# Substitutions in an antibody Fv modelled against PepK

The starting design was an antibody Fv set against PepK, a protein from Sulfolobaceae. Residues are numbered sequentially along each chain shown.

Target: MEKGLESIIKKALLEILEIYFGNSKTEKDFDKIYEDVKDSFGYARLDNIRKQLGMTEEQFYGRFREHIMKNYELIQGGQEGMILHGVLYGIIKKR

Starting design: VH: QVQLQQSGADLVRPGASVKLSCTASGFTFTNYALHWVKQRPEQGLEWIGRINLGNGNTKYAPKFQDKATLTADTSSNTAYLQLSSLTSEDTAVYYCGRLSEVGSWGQGTTLTVSS VL: DIVMTQSQKLMSTSVGDRVSITCKASQIVDIFVAWYQQKPGQSPKPLIYLASKRATGVPDRFTGSGSGTDFTLTINNVQSDDLADYFCLQEYSSTITFGAGTKLELK

Structure prediction before any mutation:
Amino acid sequence: MEKGLESIIKKALLEILEIYFGNSKTEKDFDKIYEDVKDSFGYARLDNIRKQLGMTEEQFYGRFREHIMKNYELIQGGQEGMILHGVLYGIIKKR
Amino acid sequence: QVQLQQSGADLVRPGASVKLSCTASGFTFTNYALHWVKQRPEQGLEWIGRINLGNGNTKYAPKFQDKATLTADTSSNTAYLQLSSLTSEDTAVYYCGRLSEVGSWGQGTTLTVSS
Amino acid sequence: DIVMTQSQKLMSTSVGDRVSITCKASQIVDIFVAWYQQKPGQSPKPLIYLASKRATGVPDRFTGSGSGTDFTLTINNVQSDDLADYFCLQEYSSTITFGAGTKLELK
């Protein structure tokens, strides 16, 4: 069994598993975590939601950008988030 | 108008348990989290924990993890704080509240732990 | 636990003054800081949240500032009705911690 072929198959499998796990989280899962981590004033950090969902930044913001934009108010701040016109929006509140 | 009515003052002996209540009106009970805060003279405010009134999930400050139990009864719009193994350190005023921009807190319940 | 330190326990002031109450977090809490006011015999009420946003009904002479670890509540044109205890708190983590409070009194 050739090492080059084994490495290619292993890399492909890891990529498929990453896509599968990234797509397994739903908007309902997002909203449930938001309700658990929002502060008393309704503000939540996007990095906190992402970490509790167990997703990478690429997976999370790729998967949920439209859901966030549609259903949440974006607040400038935080240490990671969505960058719109050069401004970092890392904090959300439900509309 | 939002109201949180807490149970009356209580005097209990060391080693006992007590269950304090907080009854809500004027808002949809299950849409909010309810927080409990302890206040002693000279000690300030200590957050005990909160309960999500919609799903029952709780979070506690580490200091209160083995001391406090938060529950709620959606049929009566009432939340409860149970304190176990009481000592003189548990003598305090206890508040329930929605820690929100409107600031909806109960009137406080004075608990005295004395022999 | 994140410790919130209010270095001044007591501040004396006069009506019309500007006072600044400080609060320092033991680690970064971003802007997840609130300020509460408590008058004698009353339950606490919110003044400021998200470091700088005023709660409902709070006059604009109360302002909040800061981010990261250093936070300030400023009261402009102090009035006798502002005599109270002032607490900061953080809600960056899954737990809430309060500062020990700063009592504001008239000279």

All structures and binding effects here were computed, and experiments might show otherwise.

The Fv sat mainly on the target loop spanning K38 to R45. Light-chain F32 packed against target D39, Y43, R45 and I91, while light-chain Y49 lay on target F41 and Y43. Heavy-chain H35 and light-chain E91 hydrogen-bonded to target S40, and heavy-chain R50 and K59 to the backbone of target D36. This design served as the first lead.

## Heavy-chain R50Y + L99D

Predicted affinity after R50Y + L99D stood far below that of the current lead. R50 had hydrogen-bonded to the backbone of target D36, and the L99 backbone to target S40, but the variant had no reliable pose. Removing a positive charge and adding a negative one may have suited this acidic stretch poorly, although the two effects could not be separated.

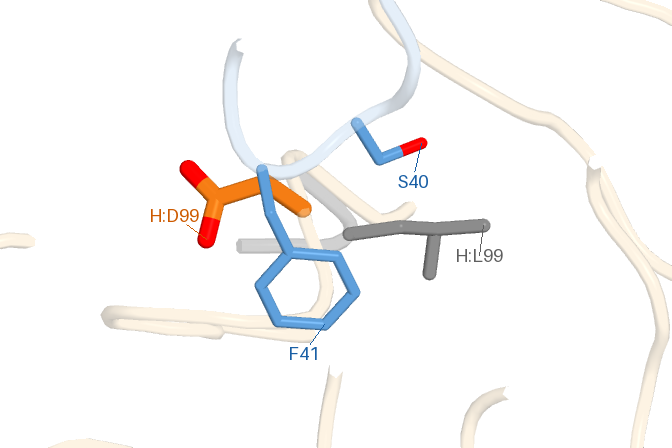
Heavy-chain L99D, laid onto the earlier design's pose near target S40 and F41, with the old side chain gray, the new one orange and target residues blue. Dashes in these pictures mark polar contacts in a single prediction; the text goes by what most predictions agree on, which may be fewer bonds.

## Heavy-chain L99I

L99I was probably a neutral change in the model and was not kept. Isoleucine packed against target S40 and F41 in place of the backbone hydrogen bond to S40, and heavy-chain R50 lost its bond to target D36. The new packing may have offset those losses.

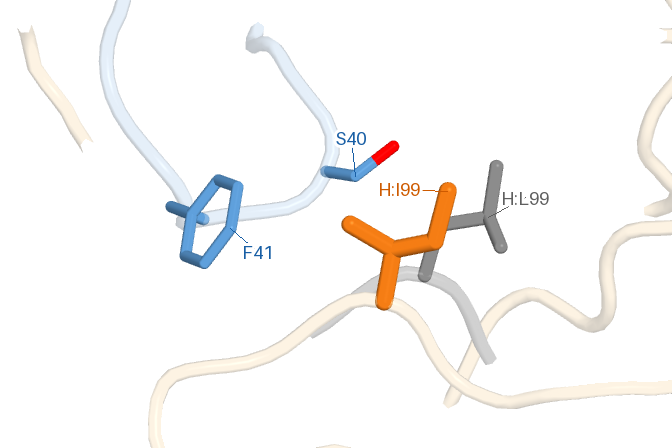
Heavy-chain L99I beside target S40 and F41.

## Light-chain S93N

S93N was predicted to make the Fv bind better, and this design became the current lead. Serine had made no consistent target contact, whereas asparagine hydrogen-bonded to target R45. The longer amide side chain presumably reached a partner that the short hydroxyl could not.

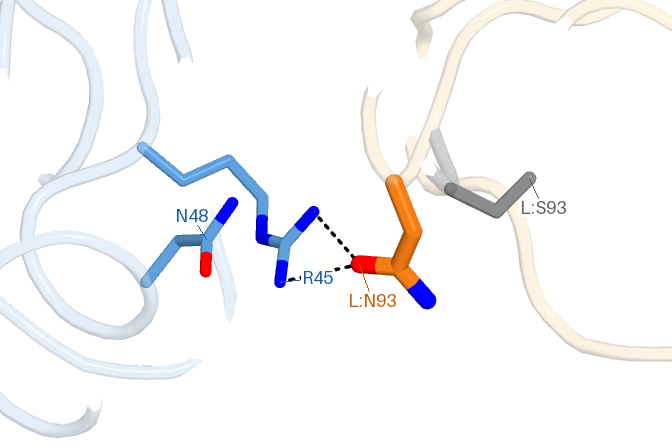
Light-chain S93N with target R45 and N48.

## Heavy-chain H35W

H35W appeared detrimental to predicted binding and was discarded. Histidine had hydrogen-bonded to target S40, which tryptophan only grazed. Heavy-chain L99 gained packing on S40, but this apparently did not compensate for losing a compact polar partner.

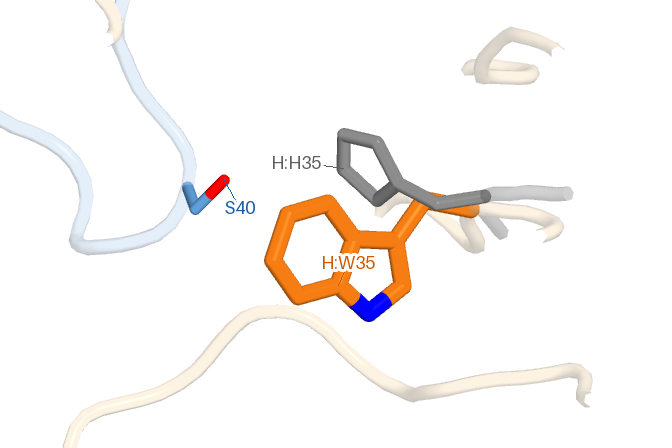
Heavy-chain H35W next to target S40.

## Light-chain D30N + S94T

When D30N + S94T was introduced into the current lead, modelled binding declined sharply. D30 had hydrogen-bonded to the backbone of target G78, and S94 had lightly touched target D36, V37 and N48. Although both substitutions were chemically modest, the variant could not be placed with confidence, leaving the cause unresolved.

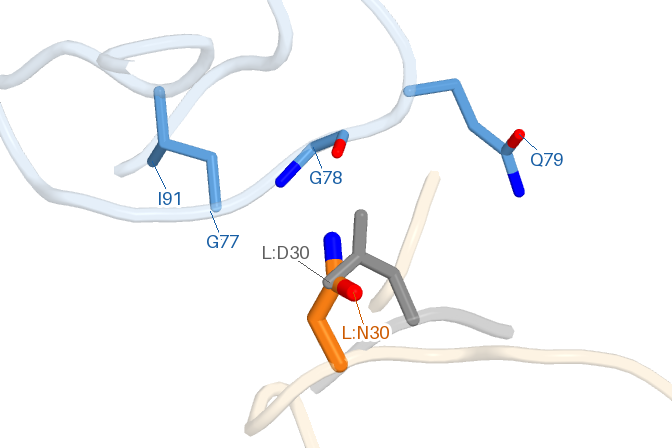
Light-chain D30N near target G77, G78, Q79 and I91.

## Light-chain E91Y + S94M

Computed affinity after E91Y + S94M fell well short of that of the current lead, and no dependable pose emerged. E91 had packed on target D39 and S40 and hydrogen-bonded to both the side chain and backbone of S40, despite the nearby negative charge of D39. Losing those bonds plausibly outweighed any relief of repulsion, but methionine at the lightly engaged position 94 may also have contributed.

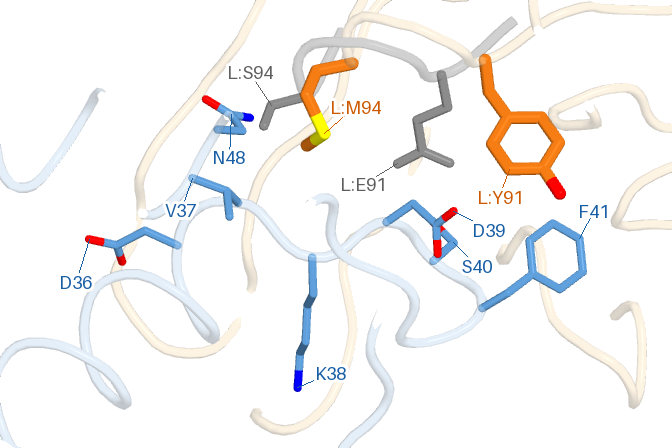
Light-chain E91Y + S94M along target D36 to F41 and N48.

## Heavy-chain E101L

The model marked E101L as a probably neutral change, and it was not adopted. Glutamate had packed on target F41, which leucine scarcely reached. The starting design's salt bridge from E101 to target K93 was already absent from the current lead, which may explain why the charge seemed dispensable.

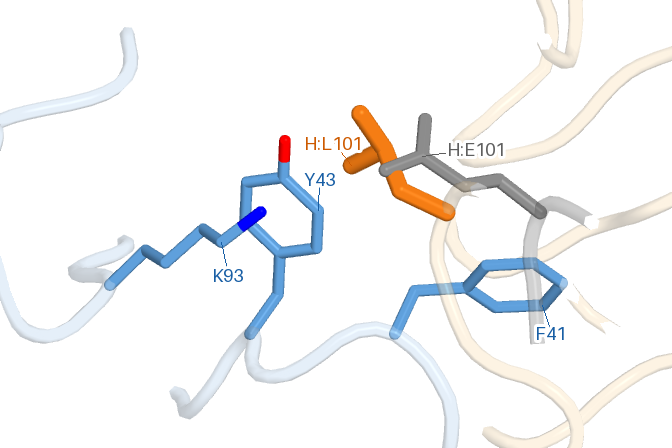
Heavy-chain E101L with target F41, Y43 and K93.

## Heavy-chain S100G

S100G made the Fv a better binder in the prediction and was carried forward. Serine and glycine both made only marginal contact with target S40 and F41, but light-chain P46 now packed on F41. The benefit may therefore have been indirect, with a smaller, more flexible residue letting F41 settle against the light-chain framework.

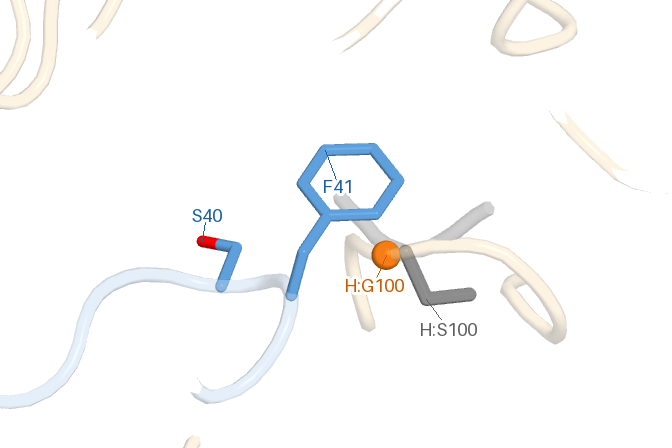
Heavy-chain S100G beside target S40 and F41.

## Light-chain I31L + E91G

I31L + E91G appeared strongly detrimental to modelled binding and left the pose uncertain. I31 had packed on target I91, and E91 had gripped target S40. Glycine, like tyrosine earlier, removed the carboxylate, again suggesting that its hydrogen bonds mattered, although neither design changed E91 alone.

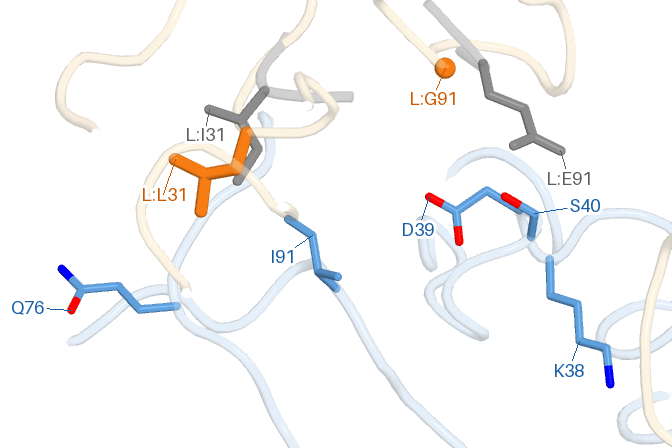
Light-chain I31L + E91G with target K38, D39, S40, Q76 and I91.

## Light-chain I96V

When I96V was introduced, predicted binding held steady, and the current lead was retained. Isoleucine had only brushed target S40, and the shorter valine made no lasting contact. So slight an interaction had presumably contributed little.

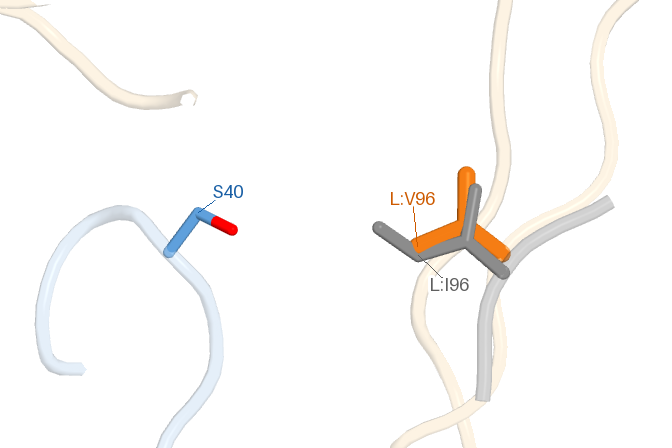
Light-chain I96V near target S40.

## Light-chain F32Y + I96Q

Expected affinity after F32Y + I96Q lay far below that of the current lead, with no trustworthy pose. F32 had been surrounded by target D39, Y43, R45 and I91, whereas I96 had hardly met target S40. An added hydroxyl could have crowded the F32 site, or glutamine could have disturbed a nonpolar position near the heavy chain; the pair did not distinguish these possibilities.

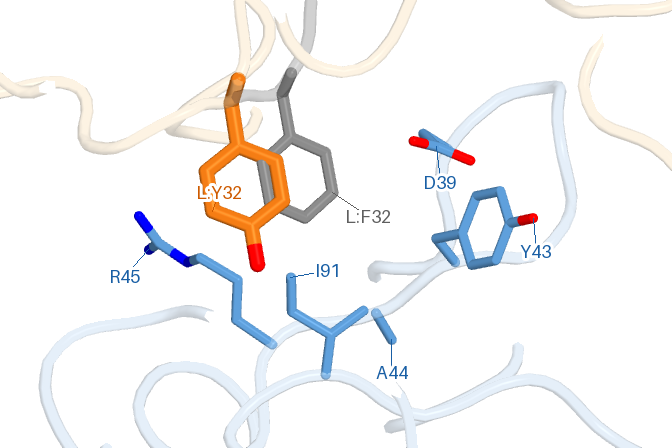
Light-chain F32Y among target D39, Y43, A44, R45 and I91.

## Light-chain S94Y

S94Y probably gave a worse binder, according to the model, and was dropped. Serine had skimmed target D36 and V37, while tyrosine packed on V37. The added contact did not explain the decline, though the ring may have been too bulky beside this target helix.

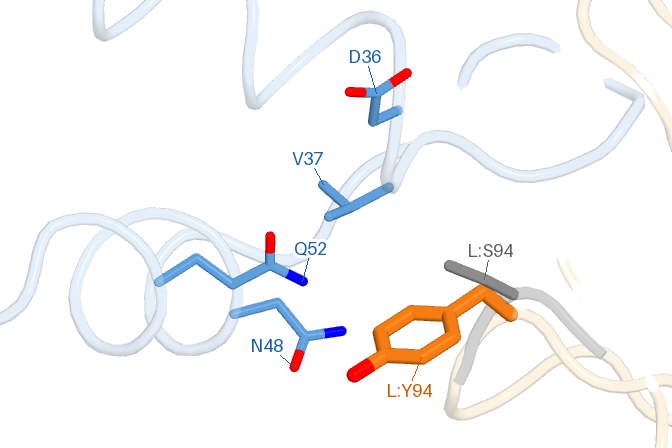
Light-chain S94Y with target D36, V37, N48 and Q52.

## Light-chain I31L + L50M

I31L + L50M was computed to make the Fv bind better, and both substitutions entered the current lead. Position 31 went from packing on target I91 to grazing Q76 and I91. Methionine kept the contact of L50 with target Y43 and also reached I91, as its flexible, unbranched side chain might allow. Light-chain K53 regained packing on target Y43, and light-chain S94 formed a hydrogen bond to the backbone of target V37. Neither substitution could be credited alone, but the result pointed to E91G as the likelier liability in the earlier pair containing I31L.

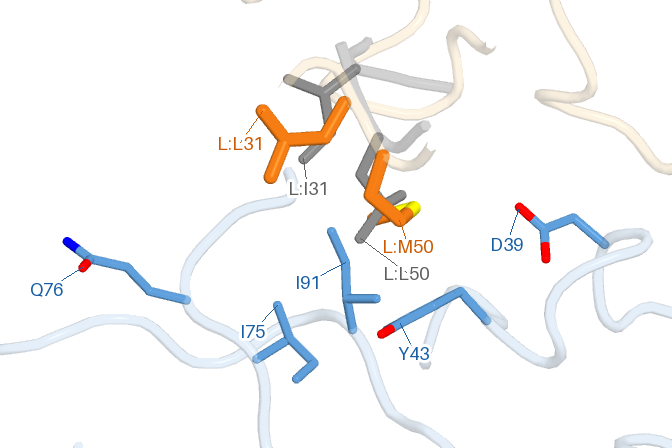
Light-chain I31L + L50M near target D39, Y43, I75, Q76 and I91.

## Heavy-chain R50W

R50W appeared highly detrimental to computed binding and was rejected. Arginine had hydrogen-bonded to the backbone of target D36, which tryptophan hardly contacted. Because that bond had lapsed with L99I at no evident cost, lost positive charge or added aromatic bulk may have mattered more. Either reading would also fit the earlier design containing R50Y.

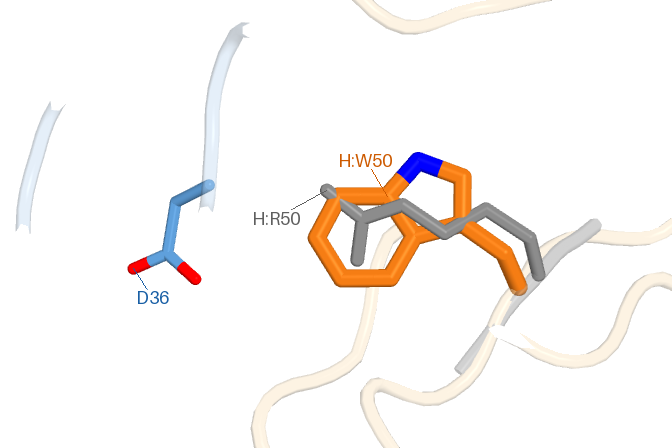
Heavy-chain R50W beside target D36.

## Light-chain Y49F

With Y49F introduced into the current lead, modelled binding stayed about the same, and tyrosine was kept. Both rings packed on target F41 and Y43, and light-chain A34 regained contact with F41. The aromatic ring thus seemed to matter more than its hydroxyl.

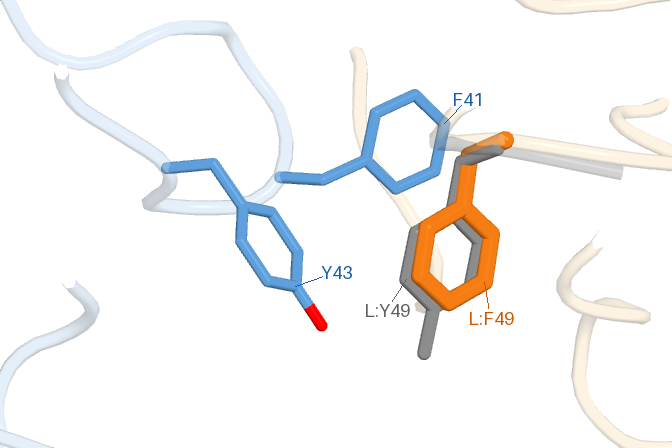
Light-chain Y49F against target F41 and Y43.

## Light-chain Y49W + S94P

Predicted affinity after Y49W + S94P stood far below that of the current lead, and the pose shifted. Tryptophan still packed on target F41 and Y43, while proline exchanged the serine hydrogen bond to the target V37 backbone for packing on V37 and K38. The larger ring, the lost bond or a stiffened CDR-L3 could each have displaced the Fv.

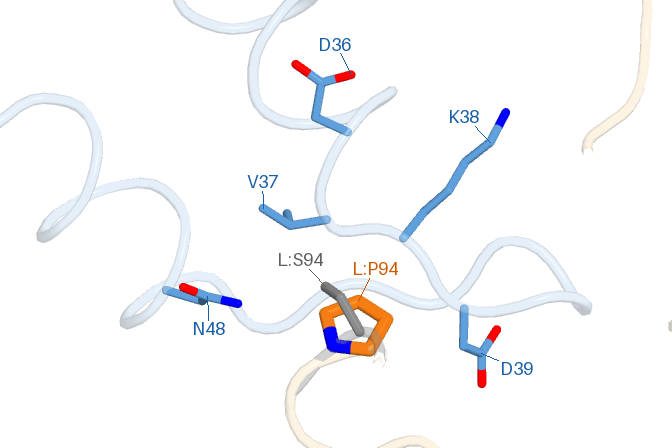
Light-chain S94P with target D36, V37, K38, D39 and N48.

## The resulting design

The best design carried heavy-chain S100G and light-chain I31L + L50M + S93N. It had a confidently modelled interface and was predicted to bind far better than the starting design.

Final design: VH: QVQLQQSGADLVRPGASVKLSCTASGFTFTNYALHWVKQRPEQGLEWIGRINLGNGNTKYAPKFQDKATLTADTSSNTAYLQLSSLTSEDTAVYYCGRLGEVGSWGQGTTLTVSS VL: DIVMTQSQKLMSTSVGDRVSITCKASQIVDLFVAWYQQKPGQSPKPLIYMASKRATGVPDRFTGSGSGTDFTLTINNVQSDDLADYFCLQEYNSTITFGAGTKLELK

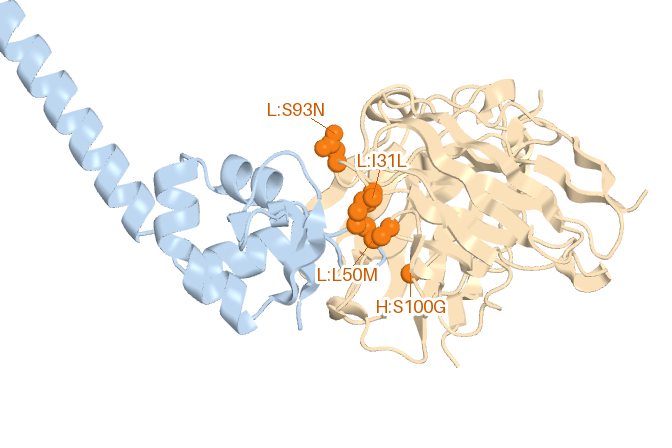
The whole final complex, with the target pale blue, the binder pale orange and side chains that differ from the start shown as orange spheres.

## What the predictions favored against PepK

The predictions favored nonpolar packing around target F41, Y43 and I91. This came from light-chain F32, P46 and M50, together with tyrosine or phenylalanine at light-chain 49. Glycine at heavy-chain 100 seemed to help F41 fit.

Around that core, the predictions favored polar side chains able to reach specific partners: light-chain E91 for target S40, N93 for target R45, a small S94 for the target V37 backbone, and heavy-chain R50 near target D36. In the final model, heavy-chain N52 also bonded to target D36, and light-chain D30 to target Q79. Heavy-chain L99I and E101L and light-chain I96V were tolerated without predicted gain.

The clearest changes to avoid were large aromatic replacements at heavy-chain 35 and 50 and light-chain 94, each of which lowered predicted binding on its own. Replacing light-chain D30, F32 or E91 also looked risky, although that evidence came only from paired substitutions.